Designing a minibinder against a bacterial IPT/TIG domain

The surface this binder covers is an exposed strand edge, the loops beside it and a pair of charged residues on a neighboring strand. It belongs to an IPT/TIG domain-containing protein from a Deltaproteobacteria bacterium. All structures and outcomes here are computed, with designs judged at their predicted interfaces, and none is measured.

Target sequence: MIRAGVSAMLGIASVTLASCTDDGGPRLHAATPASSVAGGMTVLTGTRLCGESGNCATAGGAVRIGLDDAVQANITMYSDTSAEIRIPTVTPVGPTSIVLTVNEKASNTLAFEILPP

Starting binder, 94 residues: NDDDNDGATATLTATVTDDDDGDTYTITLNLRRKGKNYVGDLRIPKRDAKTGKPMVFMINNEVTKAELDDDMARIKKHAPAAYKAIKAPIKRIQ

Computed backbone of the complex, before any changes:
Amino acid sequence: MIRAGVSAMLGIASVTLASCTDDGGPRLHAATPASSVAGGMTVLTGTRLCGESGNCATAGGAVRIGLDDAVQANITMYSDTSAEIRIPTVTPVGPTSIVLTVNEKASNTLAFEILPP
Amino acid sequence: NDDDNDGATATLTATVTDDDDGDTYTITLNLRRKGKNYVGDLRIPKRDAKTGKPMVFMINNEVTKAELDDDMARIKKHAPAAYKAIKAPIKRIQ
Repeated sequence: MIRAGVSAMLGIASVTLASCTDDGGPRLHAATPASSVAGGMTVLTGTRLCGESGNCATAGGAVRIGLDDAVQANITMYSDTSAEIRIPTVTPVGPTSIVLTVNEKASNTLAFEILPP
Repeated sequence: NDDDNDGATATLTATVTDDDDGDTYTITLNLRRKGKNYVGDLRIPKRDAKTGKPMVFMINNEVTKAELDDDMARIKKHAPAAYKAIKAPIKRIQ
């Protein structure tokens, strides 16, 4: 039986594709530190952060923090294996997640914690 | 009040060379003042002097003046030719 919304006629489960595992998209491994206050900085490590081309001078990487009302963080230093980010001061305190998107492909979600000031 | 620079833009594309390590790279700058903040893109594809790997100093979203000042200080330290090129355009919109 197919789950609702599946297109395929093919017995594959609905969602998704978008599997970060095979689409050439970026992957996030860790944030160092794994927690910070809003306005602080952390370094995301991973692979293909500048996209399949690896051309970081032109790549359109974007980092968003949050679940529903995610905010975009500024990337301050960017390579194919690391992105240093500044956490927006408006970011709510508490557990959250980080996603990097480049070339319309999203990374896995990475757990992160926004500490009280 | 005295904020005549709201909406002003700083744009530049330039190829520069740092004297101390000979690294040559093309910077791009496209920032706009947005109220008291700055929004847009700055890219300085300088190689990391310690590892030799490609690395980009950048702004790719909205920053406050304090954040921009911090970013400019790091650029001055690590990519002095880029700093010299972007200093005046950025100052003109501050």

Each candidate makes a substitution in the binder and is compared with the incumbent, the best design so far, which at first is the starting binder.

1. Would N60L be expected to give a better binder? Loop residue N60 hydrogen-bonds to the backbone of the target's G61 and I75, rests against I75 and bonds to N74 through its own backbone. No, the prediction is a worse binder, and the incumbent stays. Leucine only grazes the target's N74, probably because a hydrocarbon side chain cannot replace the amide's hydrogen bonds.

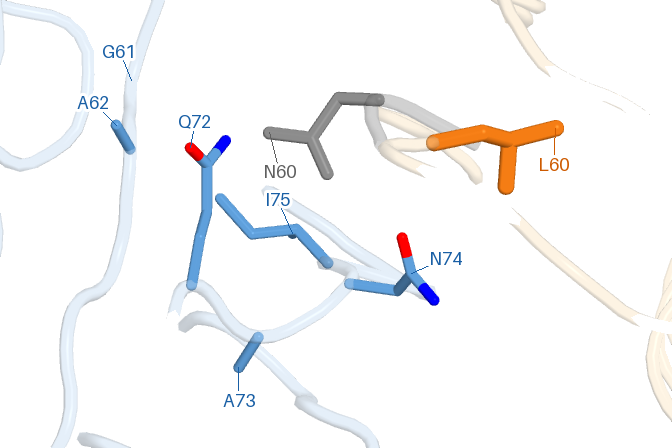
N60L near the target's G61, N74 and I75, with the old side chain gray, the new one orange and target residues blue. Here and below, any dashes link polar atoms that lie close in one sampled model; the text goes by what most predictions agree on, which may be fewer bonds.

2. Would M58N tighten the modelled grip? M58, on the binder's fifth strand, lies against the target's I75 and Y78 and pairs backbone to backbone with T76. No, the predicted grip is far weaker. The candidate has no reliable pose, so its contacts cannot be read, though a short polar amide plausibly suits those greasy neighbors poorly.

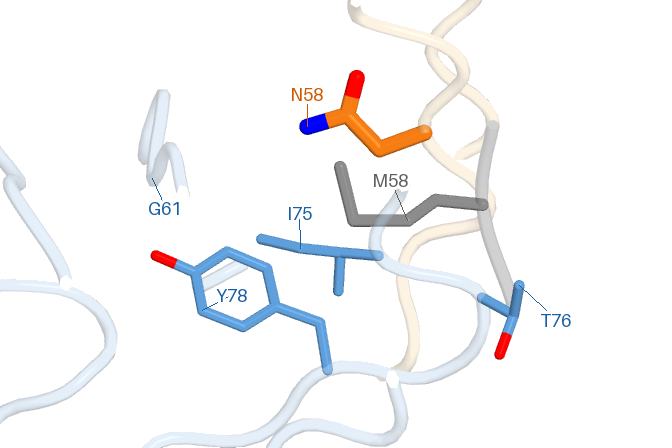
M58N with the target's I75, T76 and Y78.

3. Does V63D strengthen or weaken the predicted complex? V63 sits in a binder loop against the target's N74. It weakens it. Aspartate hydrogen-bonds to N74, but the binder's M58 switches its backbone pairing from the target's T76 to I75, and other backbone bonds disappear. The new polar contact seems not to repay that disturbance.

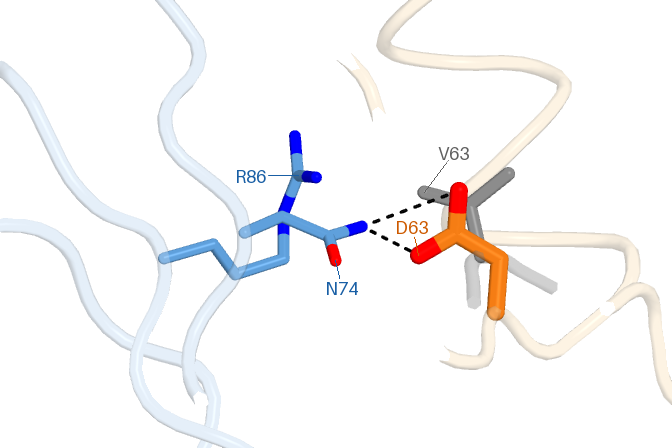
V63D with the target's N74 and R86.

4. Is M58G predicted to enhance affinity, reduce it or be neutral? The methionine covers the target's I75 and Y78 and pairs with T76. The model has it reducing affinity. Glycine keeps the backbone pairing but has no side chain to pack, which is the likely cost. The binder's R74 also loses its salt bridge to the target's E84 and ends up near the like-charged R86.

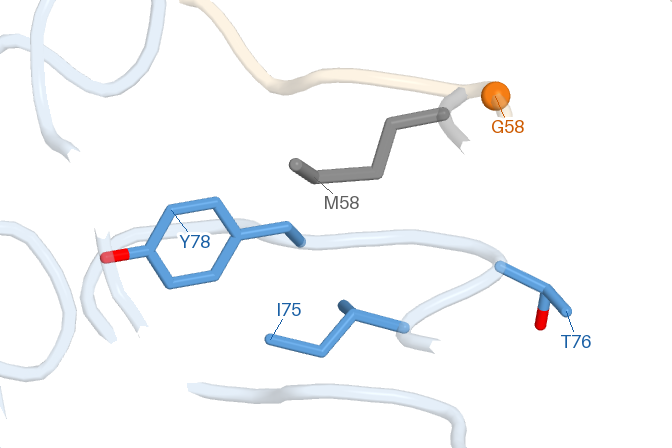
M58G with the target's I75, T76 and Y78.

5. Can M58Y out-bind the incumbent in the model? It replaces the same flexible methionine beside the target's I75, T76 and Y78. No, it falls short. Tyrosine touches I75 and Y78 and hydrogen-bonds to the target's G61 backbone, but the pairing with T76 is gone. A rigid ring may fit here only by displacing the strand.

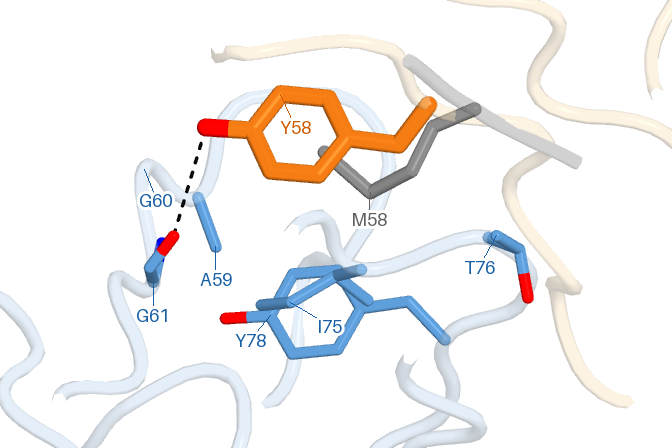
M58Y with the target's G61, I75, T76 and Y78.

6. Would E67I make a better binder, as predicted? E67, on the binder's helix, leans on the target's R86. No, it is computed to be far worse. Isoleucine still touches R86, and the binder's D70 gains a salt bridge there, but the binder's M58 and N60 lose their bonds to the target's T76 and I75. Removing a negative charge beside arginine may shift the helix and unsettle the rest.

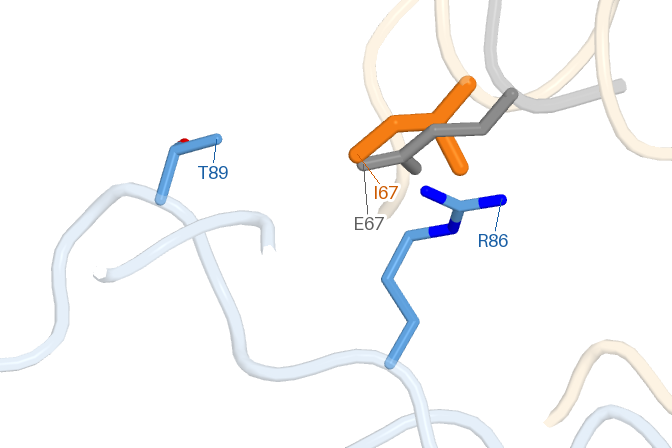
E67I with the target's R86 and T89.

7. Would V63A firm up the predicted hold on the target? The valine rests on the target's N74. No, the modelled hold loosens. Alanine hardly reaches N74, and the binder's N61 stops packing there too, suggesting that some bulk at position 63 supports this loop.

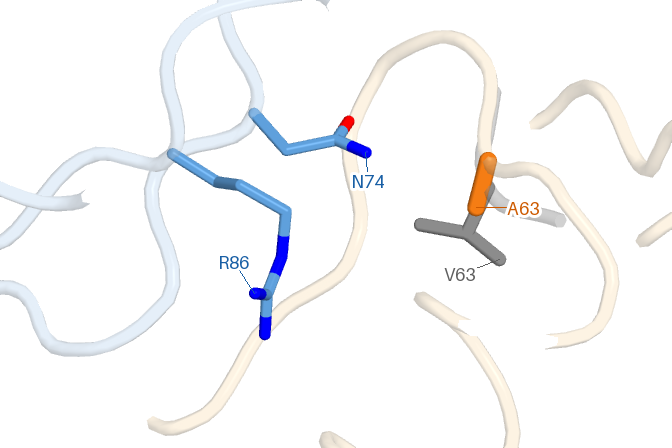
V63A with the target's N74 and R86.

8. Does M55W make the computed complex stronger or weaker? M55, in the loop just before the fifth strand, touches the target's M77. Weaker. Tryptophan also touches M77, but the binder's F57 moves from M77 to T76, and the binder's M58 and N60 lose their bonds to T76 and I75. The large ring probably pushes the strand out of place.

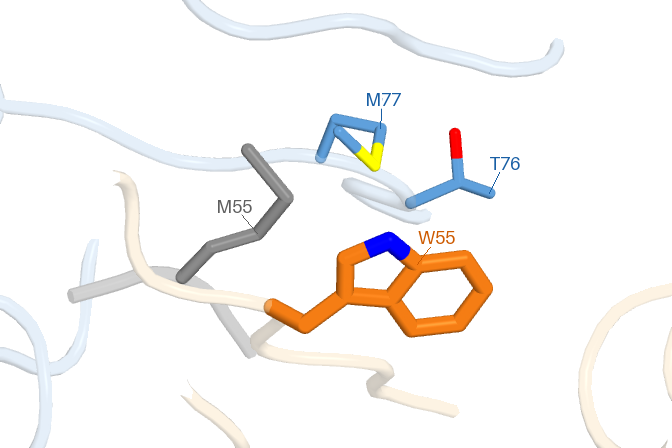
M55W with the target's T76 and M77, the old binder overlaid on the new pose.

9. How does M58L classify for predicted affinity: enhancing, reducing or neutral? Methionine here packs against the target's I75 and Y78 and pairs with T76. Strongly reducing, by the prediction. Leucine keeps both packing partners, yet its backbone pairs with I75 instead, and the binder's N60 loses hold of I75. Since even glycine costs less, greasiness alone is not enough, and methionine's unbranched shape probably matters.

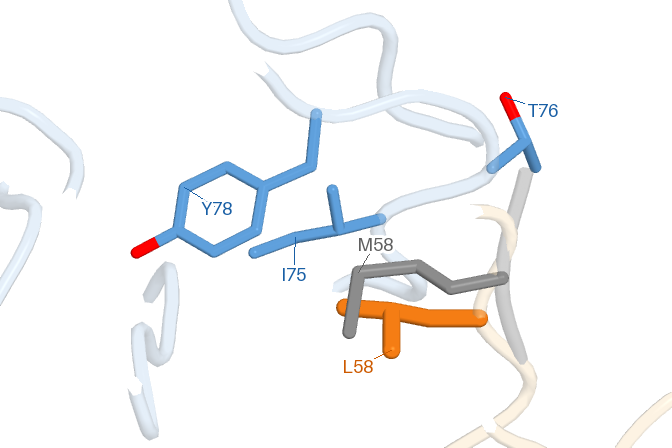
M58L with the target's I75, T76 and Y78.

10. Can N61D be expected to out-bind the incumbent? Loop residue N61 hydrogen-bonds to the target's Q72 backbone, packs against Q72 and N74, and bonds to N74 through its own backbone. No, it falls far short in the model. Only the packing on Q72 survives, and the binder's N60 lets go of the target's I75. Aspartate has the same shape but cannot donate a side-chain hydrogen bond, a likely explanation.

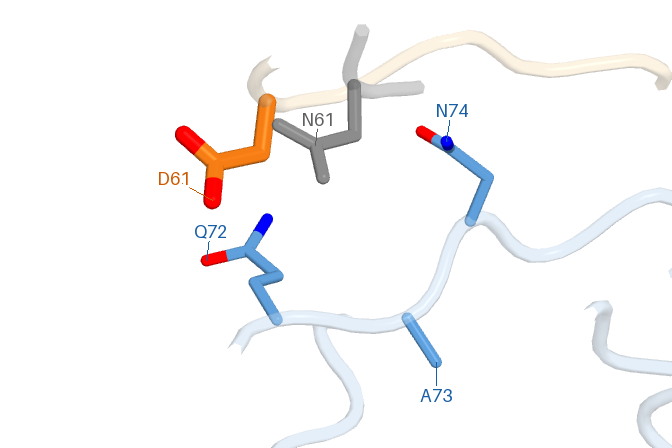
N61D with the target's Q72, A73 and N74.

11. Would I59L yield a better predicted binder? I59, on the fifth strand, only brushes the target's N74 and I75. No, a worse one. Leucine brushes the same residues, but the binder's M58 and N60 lose their bonds to the target's T76 and I75. Isoleucine favors strand geometry, so it may help by holding its neighbors in position.

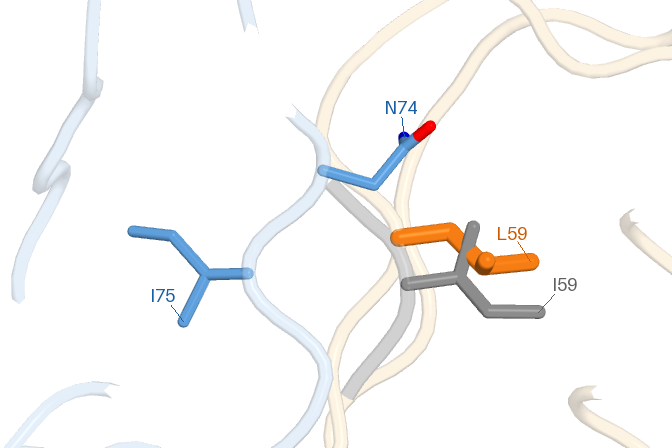
I59L with the target's N74 and I75.

12. Would H78K strengthen the modelled grip? The binder's H78 lies on the helix and has no lasting contact with the target. Yes, predicted binding strengthens, and this candidate becomes the incumbent. Lysine makes no lasting contact either, though the binder's M58 now also packs against the target's T76. The contacts do not really explain the gain, although lysine generally suits a helix better than histidine does.

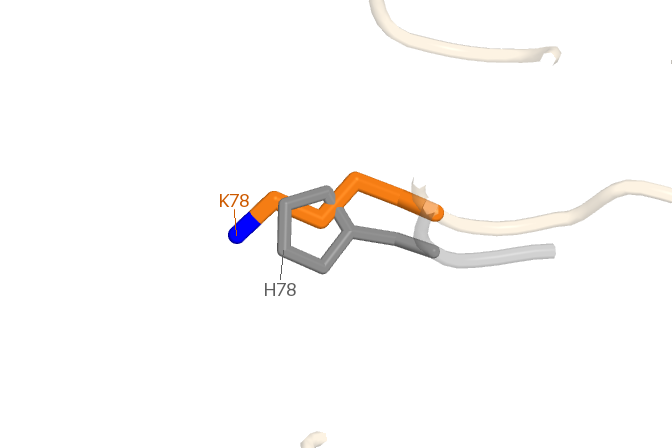
H78K, with no target residue close enough to be drawn.

13. Does R43M strengthen or weaken the modelled complex? R43, on the binder's fourth strand, hydrogen-bonds to the backbone of the target's C56, A57 and A59 and lies against A57. It weakens it greatly. Methionine keeps the packing on A57 and none of the bonds, so arginine's value probably lies in the donors at its tip.

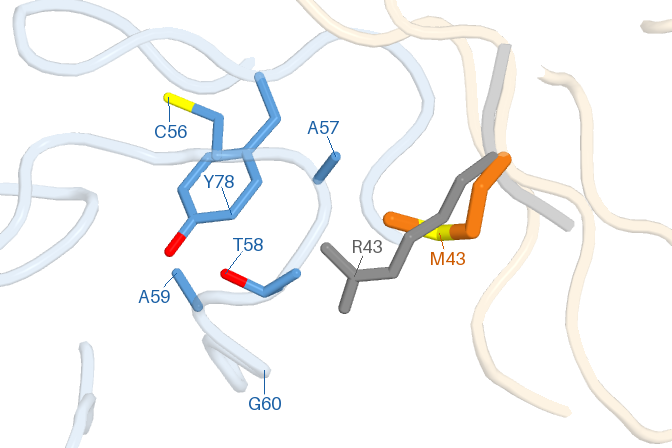
R43M with the target's C56, A57 and A59.

14. Is M55N enhancing, reducing or neutral for computed affinity? The binder's M55 sits against the target's M77. It is predicted to enhance affinity, and the new incumbent carries H78K+M55N. Asparagine still touches M77, while the binder's N60 gains a backbone bond to the target's Q72 and the binder's M58 gives up its packing on T76. Given the tryptophan result, a compact residue may let the strand settle better.

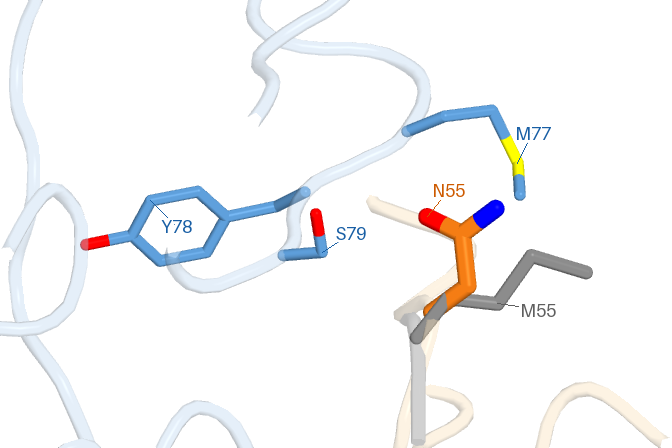
M55N with the target's M77, Y78 and S79.

15. Can V63I beat the incumbent on predicted binding? In this background, V63 only skims the target's N74 and R86. No, it roughly ties, and valine stays. Isoleucine packs against N74, and the binder's N55 gains a bond to the target's Y78 backbone, without a net benefit. A branched hydrophobic residue of either size seems sufficient.

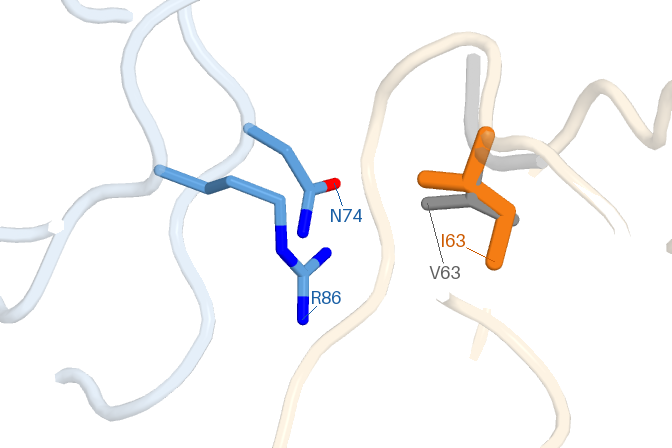
V63I with the target's N74 and R86.

16. Would N60M be a better binder by prediction? N60 bonds to the backbone of the target's G61 and I75, packs against I75 and now uses its own backbone to bond to Q72 and N74. No, it is predicted to be far worse. Methionine keeps just the bond to N74, and the binder's M58 unpairs from the target's T76. As with leucine, the missing amide is the likely cause.

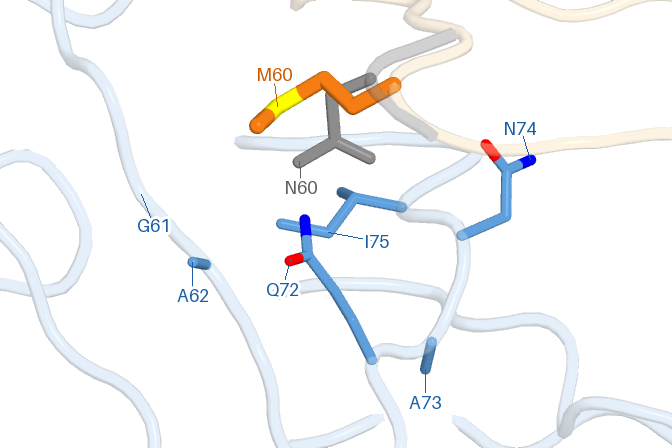
N60M with the target's G61, Q72, N74 and I75.

17. Would N61H improve the computed grip? The asparagine packs against and hydrogen-bonds with the target's Q72 and N74. No, the predicted grip is much weaker. Histidine keeps the packing on Q72 and the backbone bond to N74, but loses the bond to Q72 and the packing on N74. Like aspartate, it apparently cannot place a donor where asparagine does.

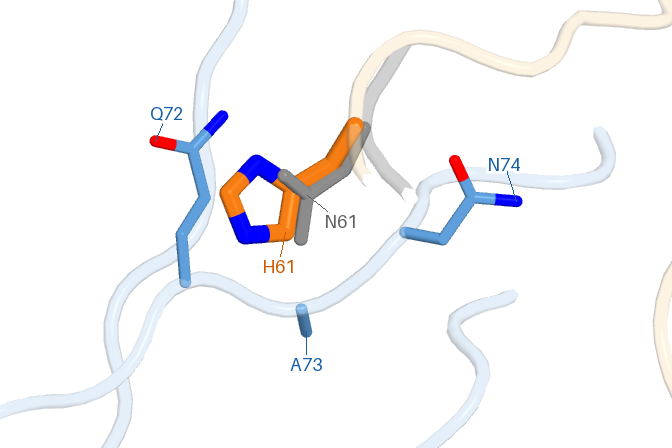
N61H with the target's Q72, A73 and N74.

The best design overall carries H78K+M55N. It is predicted to bind far better than the start, and its interface is modelled with confidence.

Final sequence: NDDDNDGATATLTATVTDDDDGDTYTITLNLRRKGKNYVGDLRIPKRDAKTGKPNVFMINNEVTKAELDDDMARIKKKAPAAYKAIKAPIKRIQ

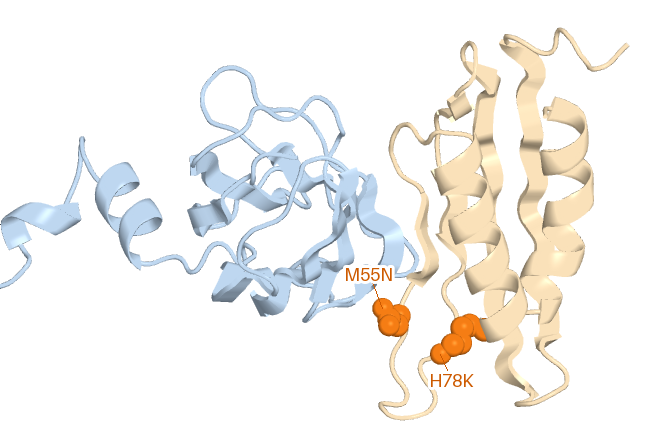
The final complex, with the target pale blue, the binder pale orange and the side chains that differ from the start as orange spheres.

What does this target want from a binder? The predictions favor a strand laid along its edge, with the binder's V56 and M58 pairing with the target's Y78 and T76. They favor methionine at binder position 58 to cover the target's I75 and Y78, and isoleucine at 59. On either side, they favor side chains that donate hydrogen bonds to exposed target backbone: the binder's R43 to C56 and A59, its N60 to G61 and I75, and its N61 to Q72.

Elsewhere on the binder, the models prefer compact asparagine at 55, valine or isoleucine at 63, glutamate at 67 and, away from the interface, lysine at 78. The binder's F57 packs on the target's M77, and its D71 and R74 form salt bridges with the target's R86 and E84, though none of these positions is tested by substitution. The predictions count against replacing the donors with hydrophobic groups, putting aspartate or histidine at 61, adding a bulky ring at 55 or 58, and disturbing the strand pairing, even with a swap as mild as leucine for methionine.